Shaping a nanobody against elongation factor 1-beta

The surface covered by the nanobody comprised neighbouring strands of elongation factor 1-beta from Sulfurisphaera tokodaii, together with loops at both ends of the chain.

Target sequence: MTDVLVVVKVFPESDEVNLDNLYEEIGKKLPAGYKLVRKETEPIAYGLKALIAYVQMPENVEGGTDTLEEIINSIQGVSHAEVVGITRLGF

Starting nanobody: QLQLVESGGGLVQAGGSLRLSCTASGSADIMGWFRQGPGKEREFVASIILVFDIIYYVDSVKGRFTISRDNAKNTLYLQMNSLKSEDTAVYYCAAMSNLFNGPGIHWGKGTRVTVSS

The predicted pose of the binder on its target:
Amino acid sequence: MTDVLVVVKVFPESDEVNLDNLYEEIGKKLPAGYKLVRKETEPIAYGLKALIAYVQMPENVEGGTDTLEEIINSIQGVSHAEVVGITRLGF
Amino acid sequence: QLQLVESGGGLVQAGGSLRLSCTASGSADIMGWFRQGPGKEREFVASIILVFDIIYYVDSVKGRFTISRDNAKNTLYLQMNSLKSEDTAVYYCAAMSNLFNGPGIHWGKGTRVTVSS
């Protein structure tokens, strides 16, 4: 059983949210076995940027990626988070 | 259509080393190695997401096998050290041209590795 790479697009509540701090907060909330492996930012509009977080996690966890989305959506400063891509690291 | 050609297989004594190569006819988002031992199902060995340099190994080869690449040659390598008899298998290169939305896995024809005791 191999891990998966999950790409999460994280929309901040406002342009005042520091995305580097948000990325660190995501890392603190992740369960054992999950790992943040990469971040990017993507313009949304009018100076507002989304955080693109790449999470390596086990494929067979209870709740799948829904649990990951719930964790990230619970973080202060997050308006919305959604999984936009999944790929198996073992194909 | 993406084509993959493996090379570097052979006969090697236990404890020895071997380097496999896989040359791709075009670009891929993820490449990796699988193997199939006698009477066994094909199993995952190692992978790399090329644009992100994210490398992943099955536990049984960690510390012994190293995946690497030469982008100029479109070539993926698998350095196999401290080989054991259970590493005897046909080794297959695999690739997906698109990480999230590909039509499926492209496979090479395989290269045979035999580890003698």
């Amino acid at each position: 059983m191999t891990d998966v790479l999950v790409v999460v697009k994280v929309f901040p509540e406002s342009d005042e949210v520091n995305l580097d701090n948000l990325y660190e907060e995501i890392g603190k909330k992740l369960p054992a076995g999950y790992k943040l492996v990469r971040k990017e930012t993507e313009p949304i509009a009018y100076g507002l940027k989304a955080l693109i977080a790449y999470v390596q996690m086990p494929e067979n966890v209870e709740g799948g990626t829904d649990t990951l989305e719930e964790i990230i959506n619970s973080i202060q400063g997050v308006s919305h988070a959604e999984v936009v891509g999944i790929t198996r690291l073992g194909f | 259509q993406l084509q993959l050609v493996e090379s570097g297989g052979g006969l090697v004594q236990a404890g020895g080393s071997l380097r496999l190569s896989c040359t791709a006819s075009g670009s891929a988002d993820i490449m990796g190695w699988f193997r199939q031992g006698p009477g066994k199902e094909r199993e995952f060995v190692a992978s790399i997401i090329l644009v992100f340099d994210i490398i992943y190994y099955v536990d049984s080869v960690k510390g012994r096998f190293t995946i690497s690449r030469d982008n100029a040659k479109n070539t993926l390598y698998l350095q196999m050290n401290s080989l054991k008899s259970e590493d005897t298998a046909v080794y297959y290169c695999a690739a997906m041209s698109n990480l999230f939305n590909g039509p499926g896995i492209h496979w090479g024809k395989g290269t045979r590795v035999t580890v003698s005791s």

Numbering ran sequentially along each chain and followed no antibody scheme. All structures and effects on binding were computed, not measured, resting on a prediction model's assessment of the interface.

The first trial, I54F, strengthened predicted binding and became the incumbent, the best design so far and the basis for further replacements. Isoleucine had rested against target L5 and V37; phenylalanine kept V37 and exchanged L5 for target Q56 and L89. The broader ring probably spanned this largely nonpolar patch better.

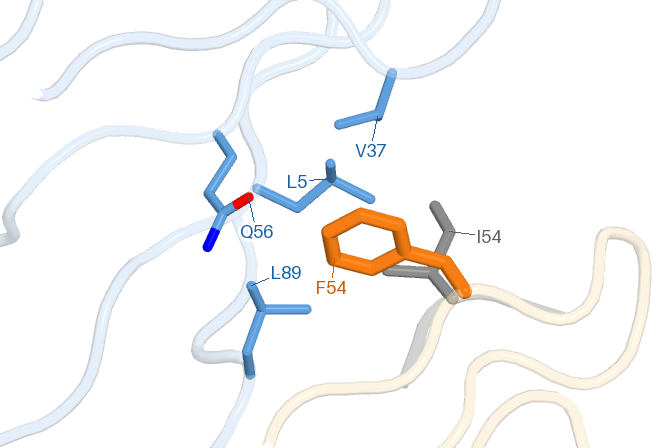
I54F, with the old side chain gray, the new one orange, and target L5, V37, Q56 and L89 blue. Each close-up shows one of several predicted models, with close polar atoms joined by dashes; the text counts only contacts that most of the models share.

With F54W, predicted binding was far weaker. Phenylalanine had touched target V37, Q56 and L89, but the tryptophan variant could not be placed reliably. Its double ring may have been too large for the site.

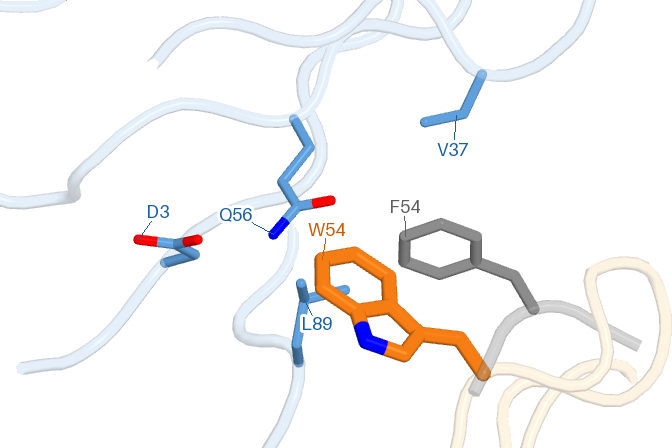
F54W beside target D3, V37, Q56 and L89.

I105T left predicted binding essentially unchanged and was not retained. Both side chains lay against target F91, suggesting that this contact tolerated a smaller, more polar partner.

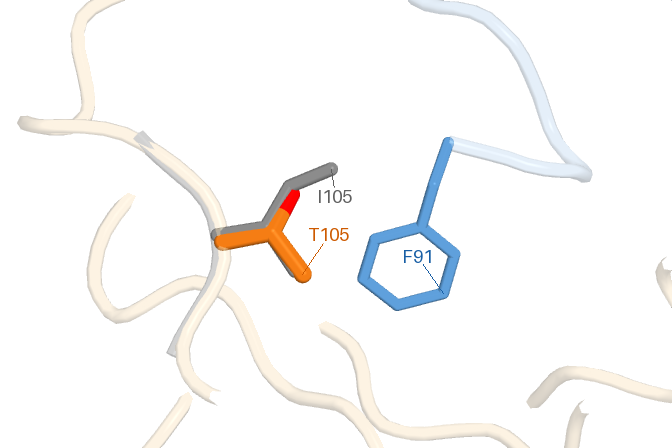
I105T beside target F91.

F100Y made little difference to predicted binding, so phenylalanine stayed. It had covered target V7, G85, I86 and T87, whereas tyrosine only grazed T87. Binder L99 also lost its backbone hydrogen bond to target T87, while binder F52 gained contact with target L5. The contacts did not explain why these losses cost so little.

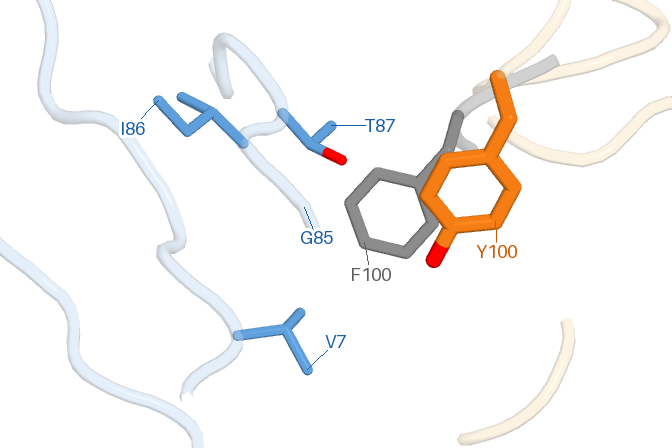
F100Y with target V7, G85, I86 and T87.

F54T weakened predicted binding sharply and yielded no dependable model of the complex. Small, polar threonine was presumably unable to replace the ring's contacts with target V37, Q56 and L89.

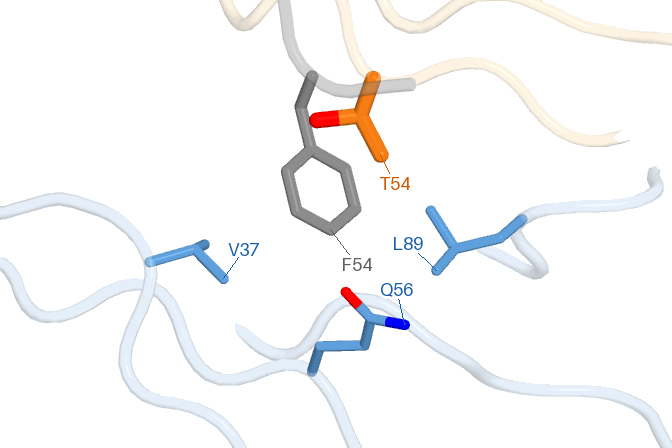
F54T with target V37, Q56 and L89.

Predicted binding was much weaker after S47I, and the nanobody's placement became uncertain. Serine had formed a hydrogen bond to the backbone of target L89. Isoleucine removed the hydroxyl and added bulk, either of which could have been responsible.

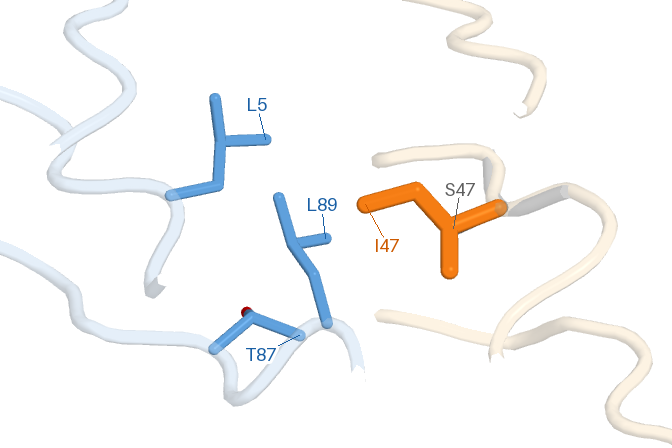
S47I near target L5, T87 and L89, with the old binder superimposed on the new pose.

The pair I30M/M96K gave stronger predicted binding and was carried forward. Both positions kept their contact with target F91, while the flexible methionine also reached target L89 and the lysine formed a hydrogen bond to target T87. Lysine can lay its hydrocarbon stem against a ring while offering a polar tip, although neither replacement could be credited separately.

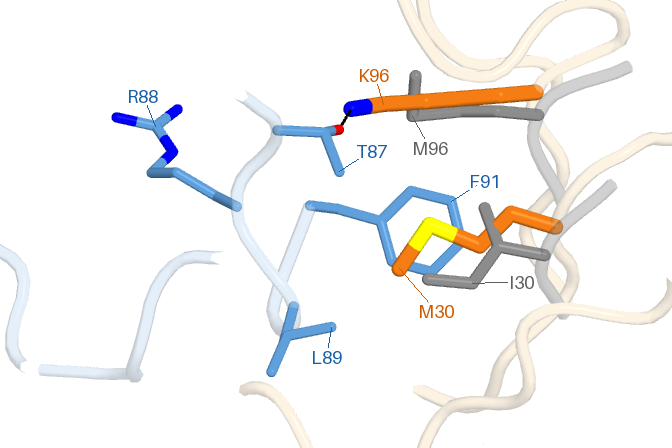
I30M/M96K with target T87, R88, L89 and F91.

F54V weakened predicted binding. Like the original isoleucine, valine touched target L5 and V37 without reaching Q56 or L89. Other contacts rearranged: binder F52 gained a backbone hydrogen bond to target R38, for example, while binder K96 lost its bond to target T87. Nonpolar character at position 54 seemed insufficient without the ring's reach.

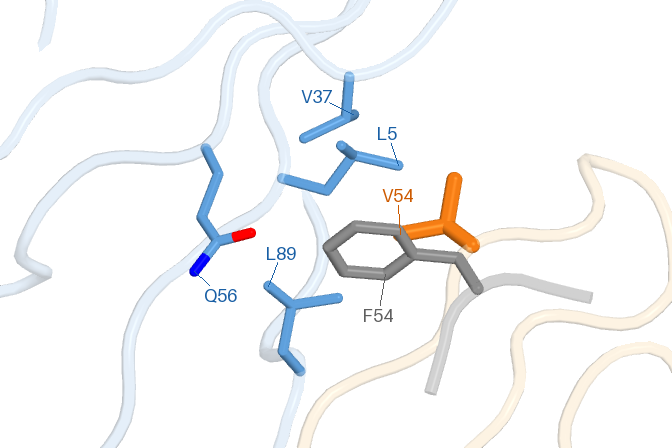
F54V among target L5, V37, Q56 and L89.

S47L produced far weaker predicted binding, with no trustworthy bound arrangement. Serine in the incumbent both bonded to the backbone of target L89 and touched target F91. As with isoleucine, the result suggested that a bulky hydrocarbon could not substitute for a small hydrogen-bonding group here.

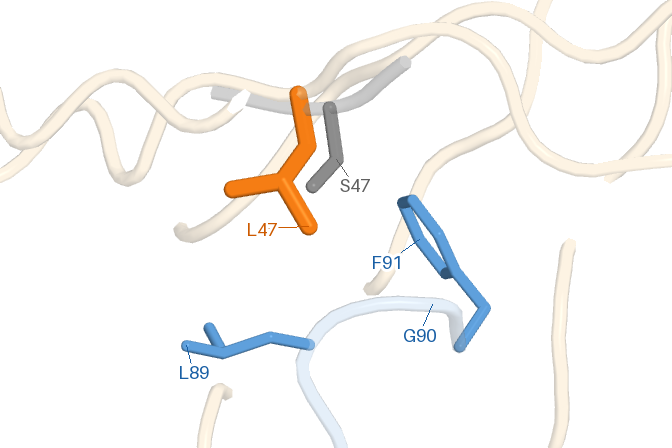
S47L beside target L89, G90 and F91.

A94Y greatly weakened predicted binding. Alanine had sat directly against target F91, and with tyrosine the complex could not be modelled confidently. The added ring probably competed for the space that F91 occupied.

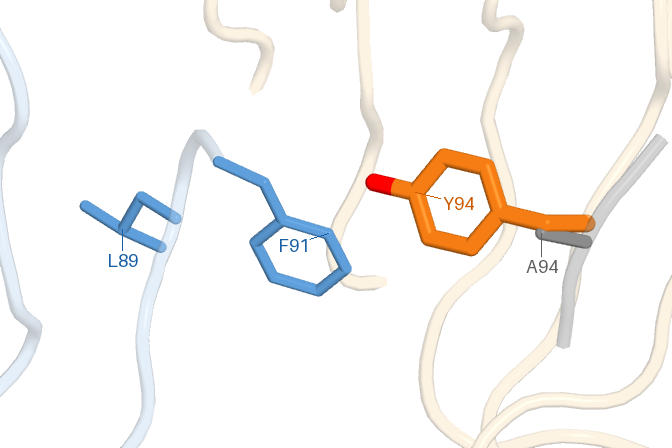
A94Y beside target L89 and F91.

Predicted binding became slightly stronger with F52I, which joined the incumbent. Isoleucine preserved the contacts with target R38 and Y54 and added a backbone hydrogen bond to R38. Since its side chain cannot form such bonds, it may have helped by letting the main chain settle differently.

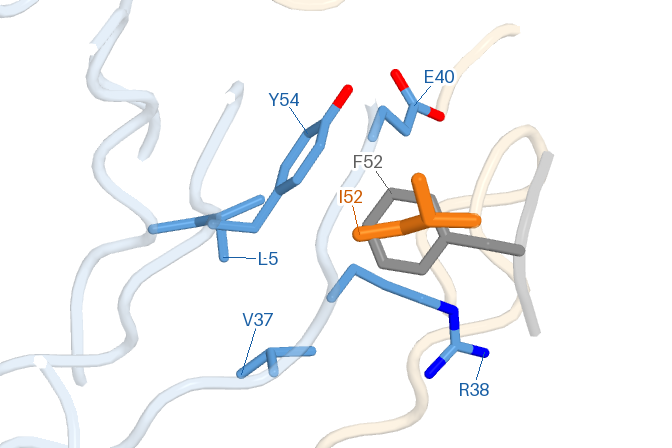
F52I with target L5, V37, R38, E40 and Y54.

Y56T led to weaker predicted binding. Tyrosine had lain against target T2, D3 and L89 and formed a hydrogen bond to the D3 backbone. Threonine touched only target M1 and L89, and binder F44 likewise traded target T2 for M1. Although threonine also carries a hydroxyl, it was apparently too short to do the same work.

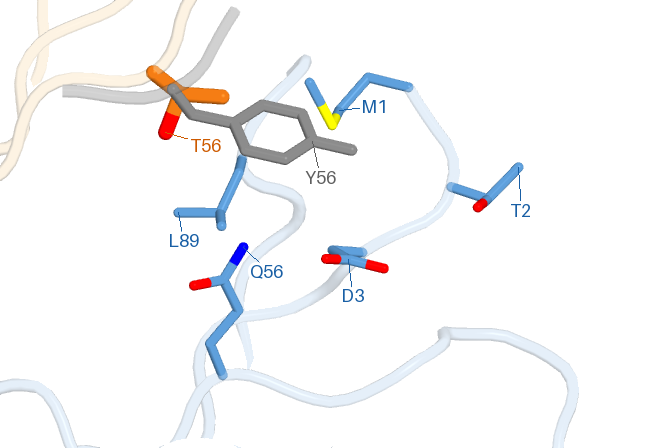
Y56T with target M1, T2, D3, Q56 and L89.

After I52D/F54M, predicted binding was far weaker. Aspartate formed a salt bridge with target R38 but gave up the backbone hydrogen bond to it and the contact with target Y54. Methionine kept the ring's partners and added target L5, while binder I49 lost target L89. The cost of stripping water from aspartate or of ordering methionine might have outweighed the gains, but the trial could not separate the two.

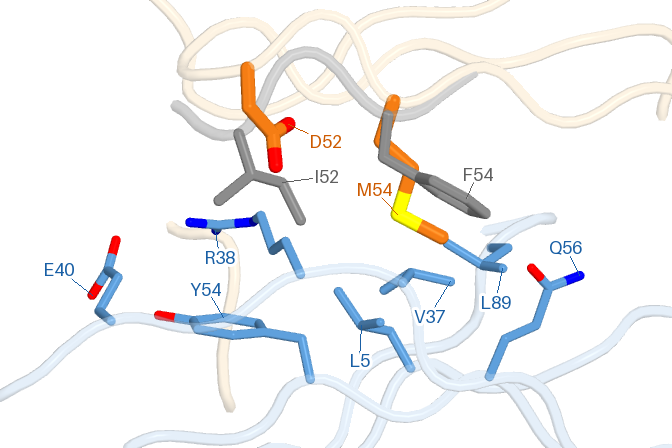
I52D/F54M among target L5, V37, R38, E40, Y54, Q56 and L89.

V51R strengthened predicted binding slightly and was retained. Valine had made no consistent target contact, whereas the longer arginine formed a salt bridge with target E40 and a hydrogen bond to target Y54. The benefit may have been limited by the nearby positive charge of target R38 and by losses elsewhere: binder I49 and F54 parted from target L89 and Q56, respectively, and binder K96 lost its bond to target T87.

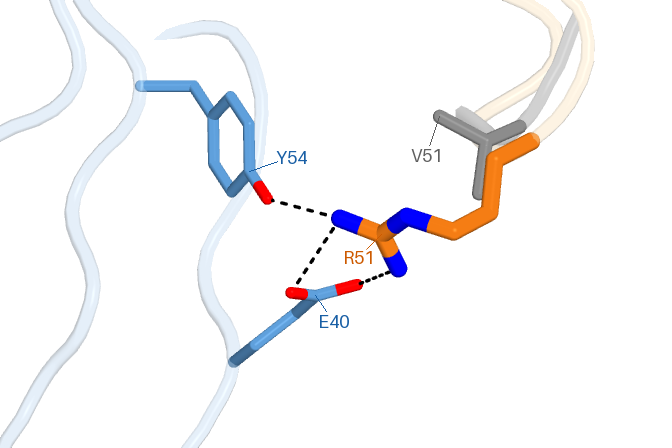
V51R beside target E40 and Y54.

M30K/R51N left predicted binding weaker. Lysine kept target F91 and lost L89, instead lying against T87 and forming hydrogen bonds to it and to the R88 backbone. Asparagine merely brushed target E40 and Y54, surrendering arginine's salt bridge and hydrogen bond. The new polar contacts apparently did not repay these losses, though neither replacement could be blamed alone.

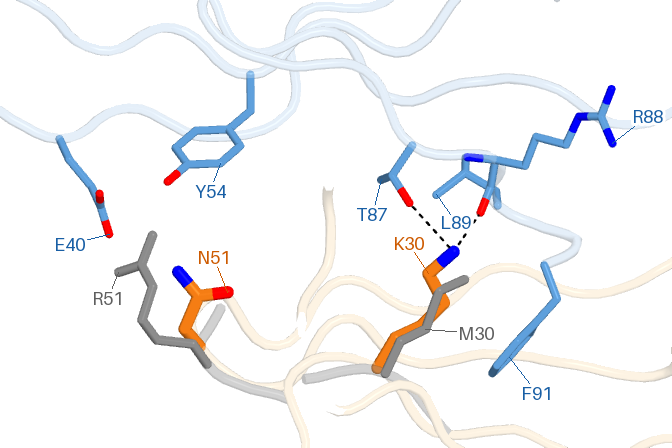
M30K/R51N with target E40, Y54, T87, R88, L89 and F91.

Predicted binding held about level with I52L, and the incumbent stood. Leucine reproduced the backbone hydrogen bond to target R38 and the contacts with target R38 and Y54, suggesting that the exact branching mattered little.

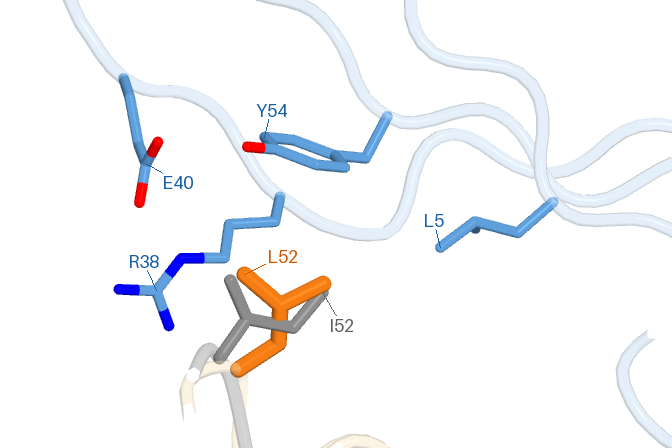
I52L with target L5, R38, E40 and Y54.

G32Y/S47A made predicted binding much weaker. Tyrosine rested against target F91, which glycine had scarcely touched, but alanine lost serine's hydrogen bond to target L89 and its contact with F91. Binder M30 also lost target F91, and binder F44 and Y56 lost target T2, although hydrogen bonds appeared elsewhere. Crowding around F91, the missing hydroxyl, or both could have accounted for the result.

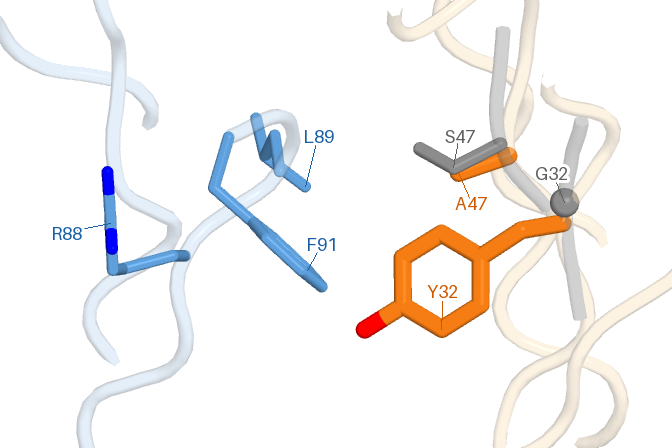
G32Y/S47A beside target R88, L89 and F91.

The best design overall carried I30M/V51R/F52I/I54F/M96K. Its interface was modelled with confidence, and its predicted binding was far stronger than that of the starting nanobody.

Final sequence: QLQLVESGGGLVQAGGSLRLSCTASGSADMMGWFRQGPGKEREFVASIILRIDFIYYVDSVKGRFTISRDNAKNTLYLQMNSLKSEDTAVYYCAAKSNLFNGPGIHWGKGTRVTVSS

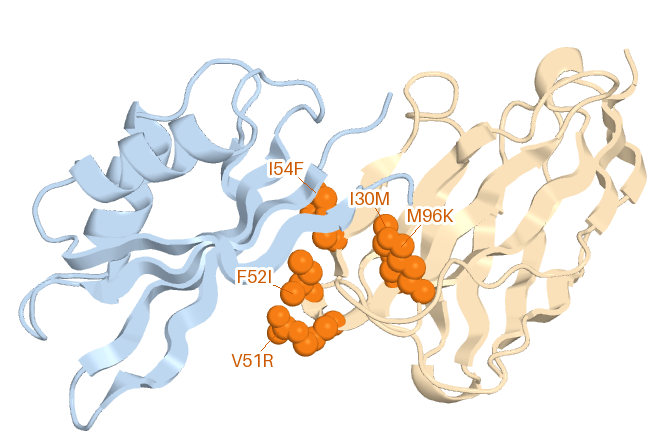
The whole final complex, with the target pale blue, the binder pale orange, and side chains differing from the start as orange spheres.

Taken together, the predictions favored a binder that surrounded target L89 and F91 with largely nonpolar surface, supplied by M30, F34, F44, A94, I105 and the stem of K96, while keeping a small hydrogen-bonding serine at 47. Binder L99 and F100 covered the strand around target T87, with tyrosine tolerated at 100, as threonine was at 105. Elsewhere on the binder, the predictions preferred phenylalanine at 54 over target V37 and L89, and tyrosine at 56 to reach the target D3 backbone. Smaller preferences were for a branched aliphatic residue at 52 against target R38 and Y54, and arginine at 51 to reach target E40. They disfavored bulk at binder positions 47 and 94, a short side chain at 56, and either tryptophan or a small residue at 54, and they did not reward new polar contacts when a double replacement also disrupted established ones.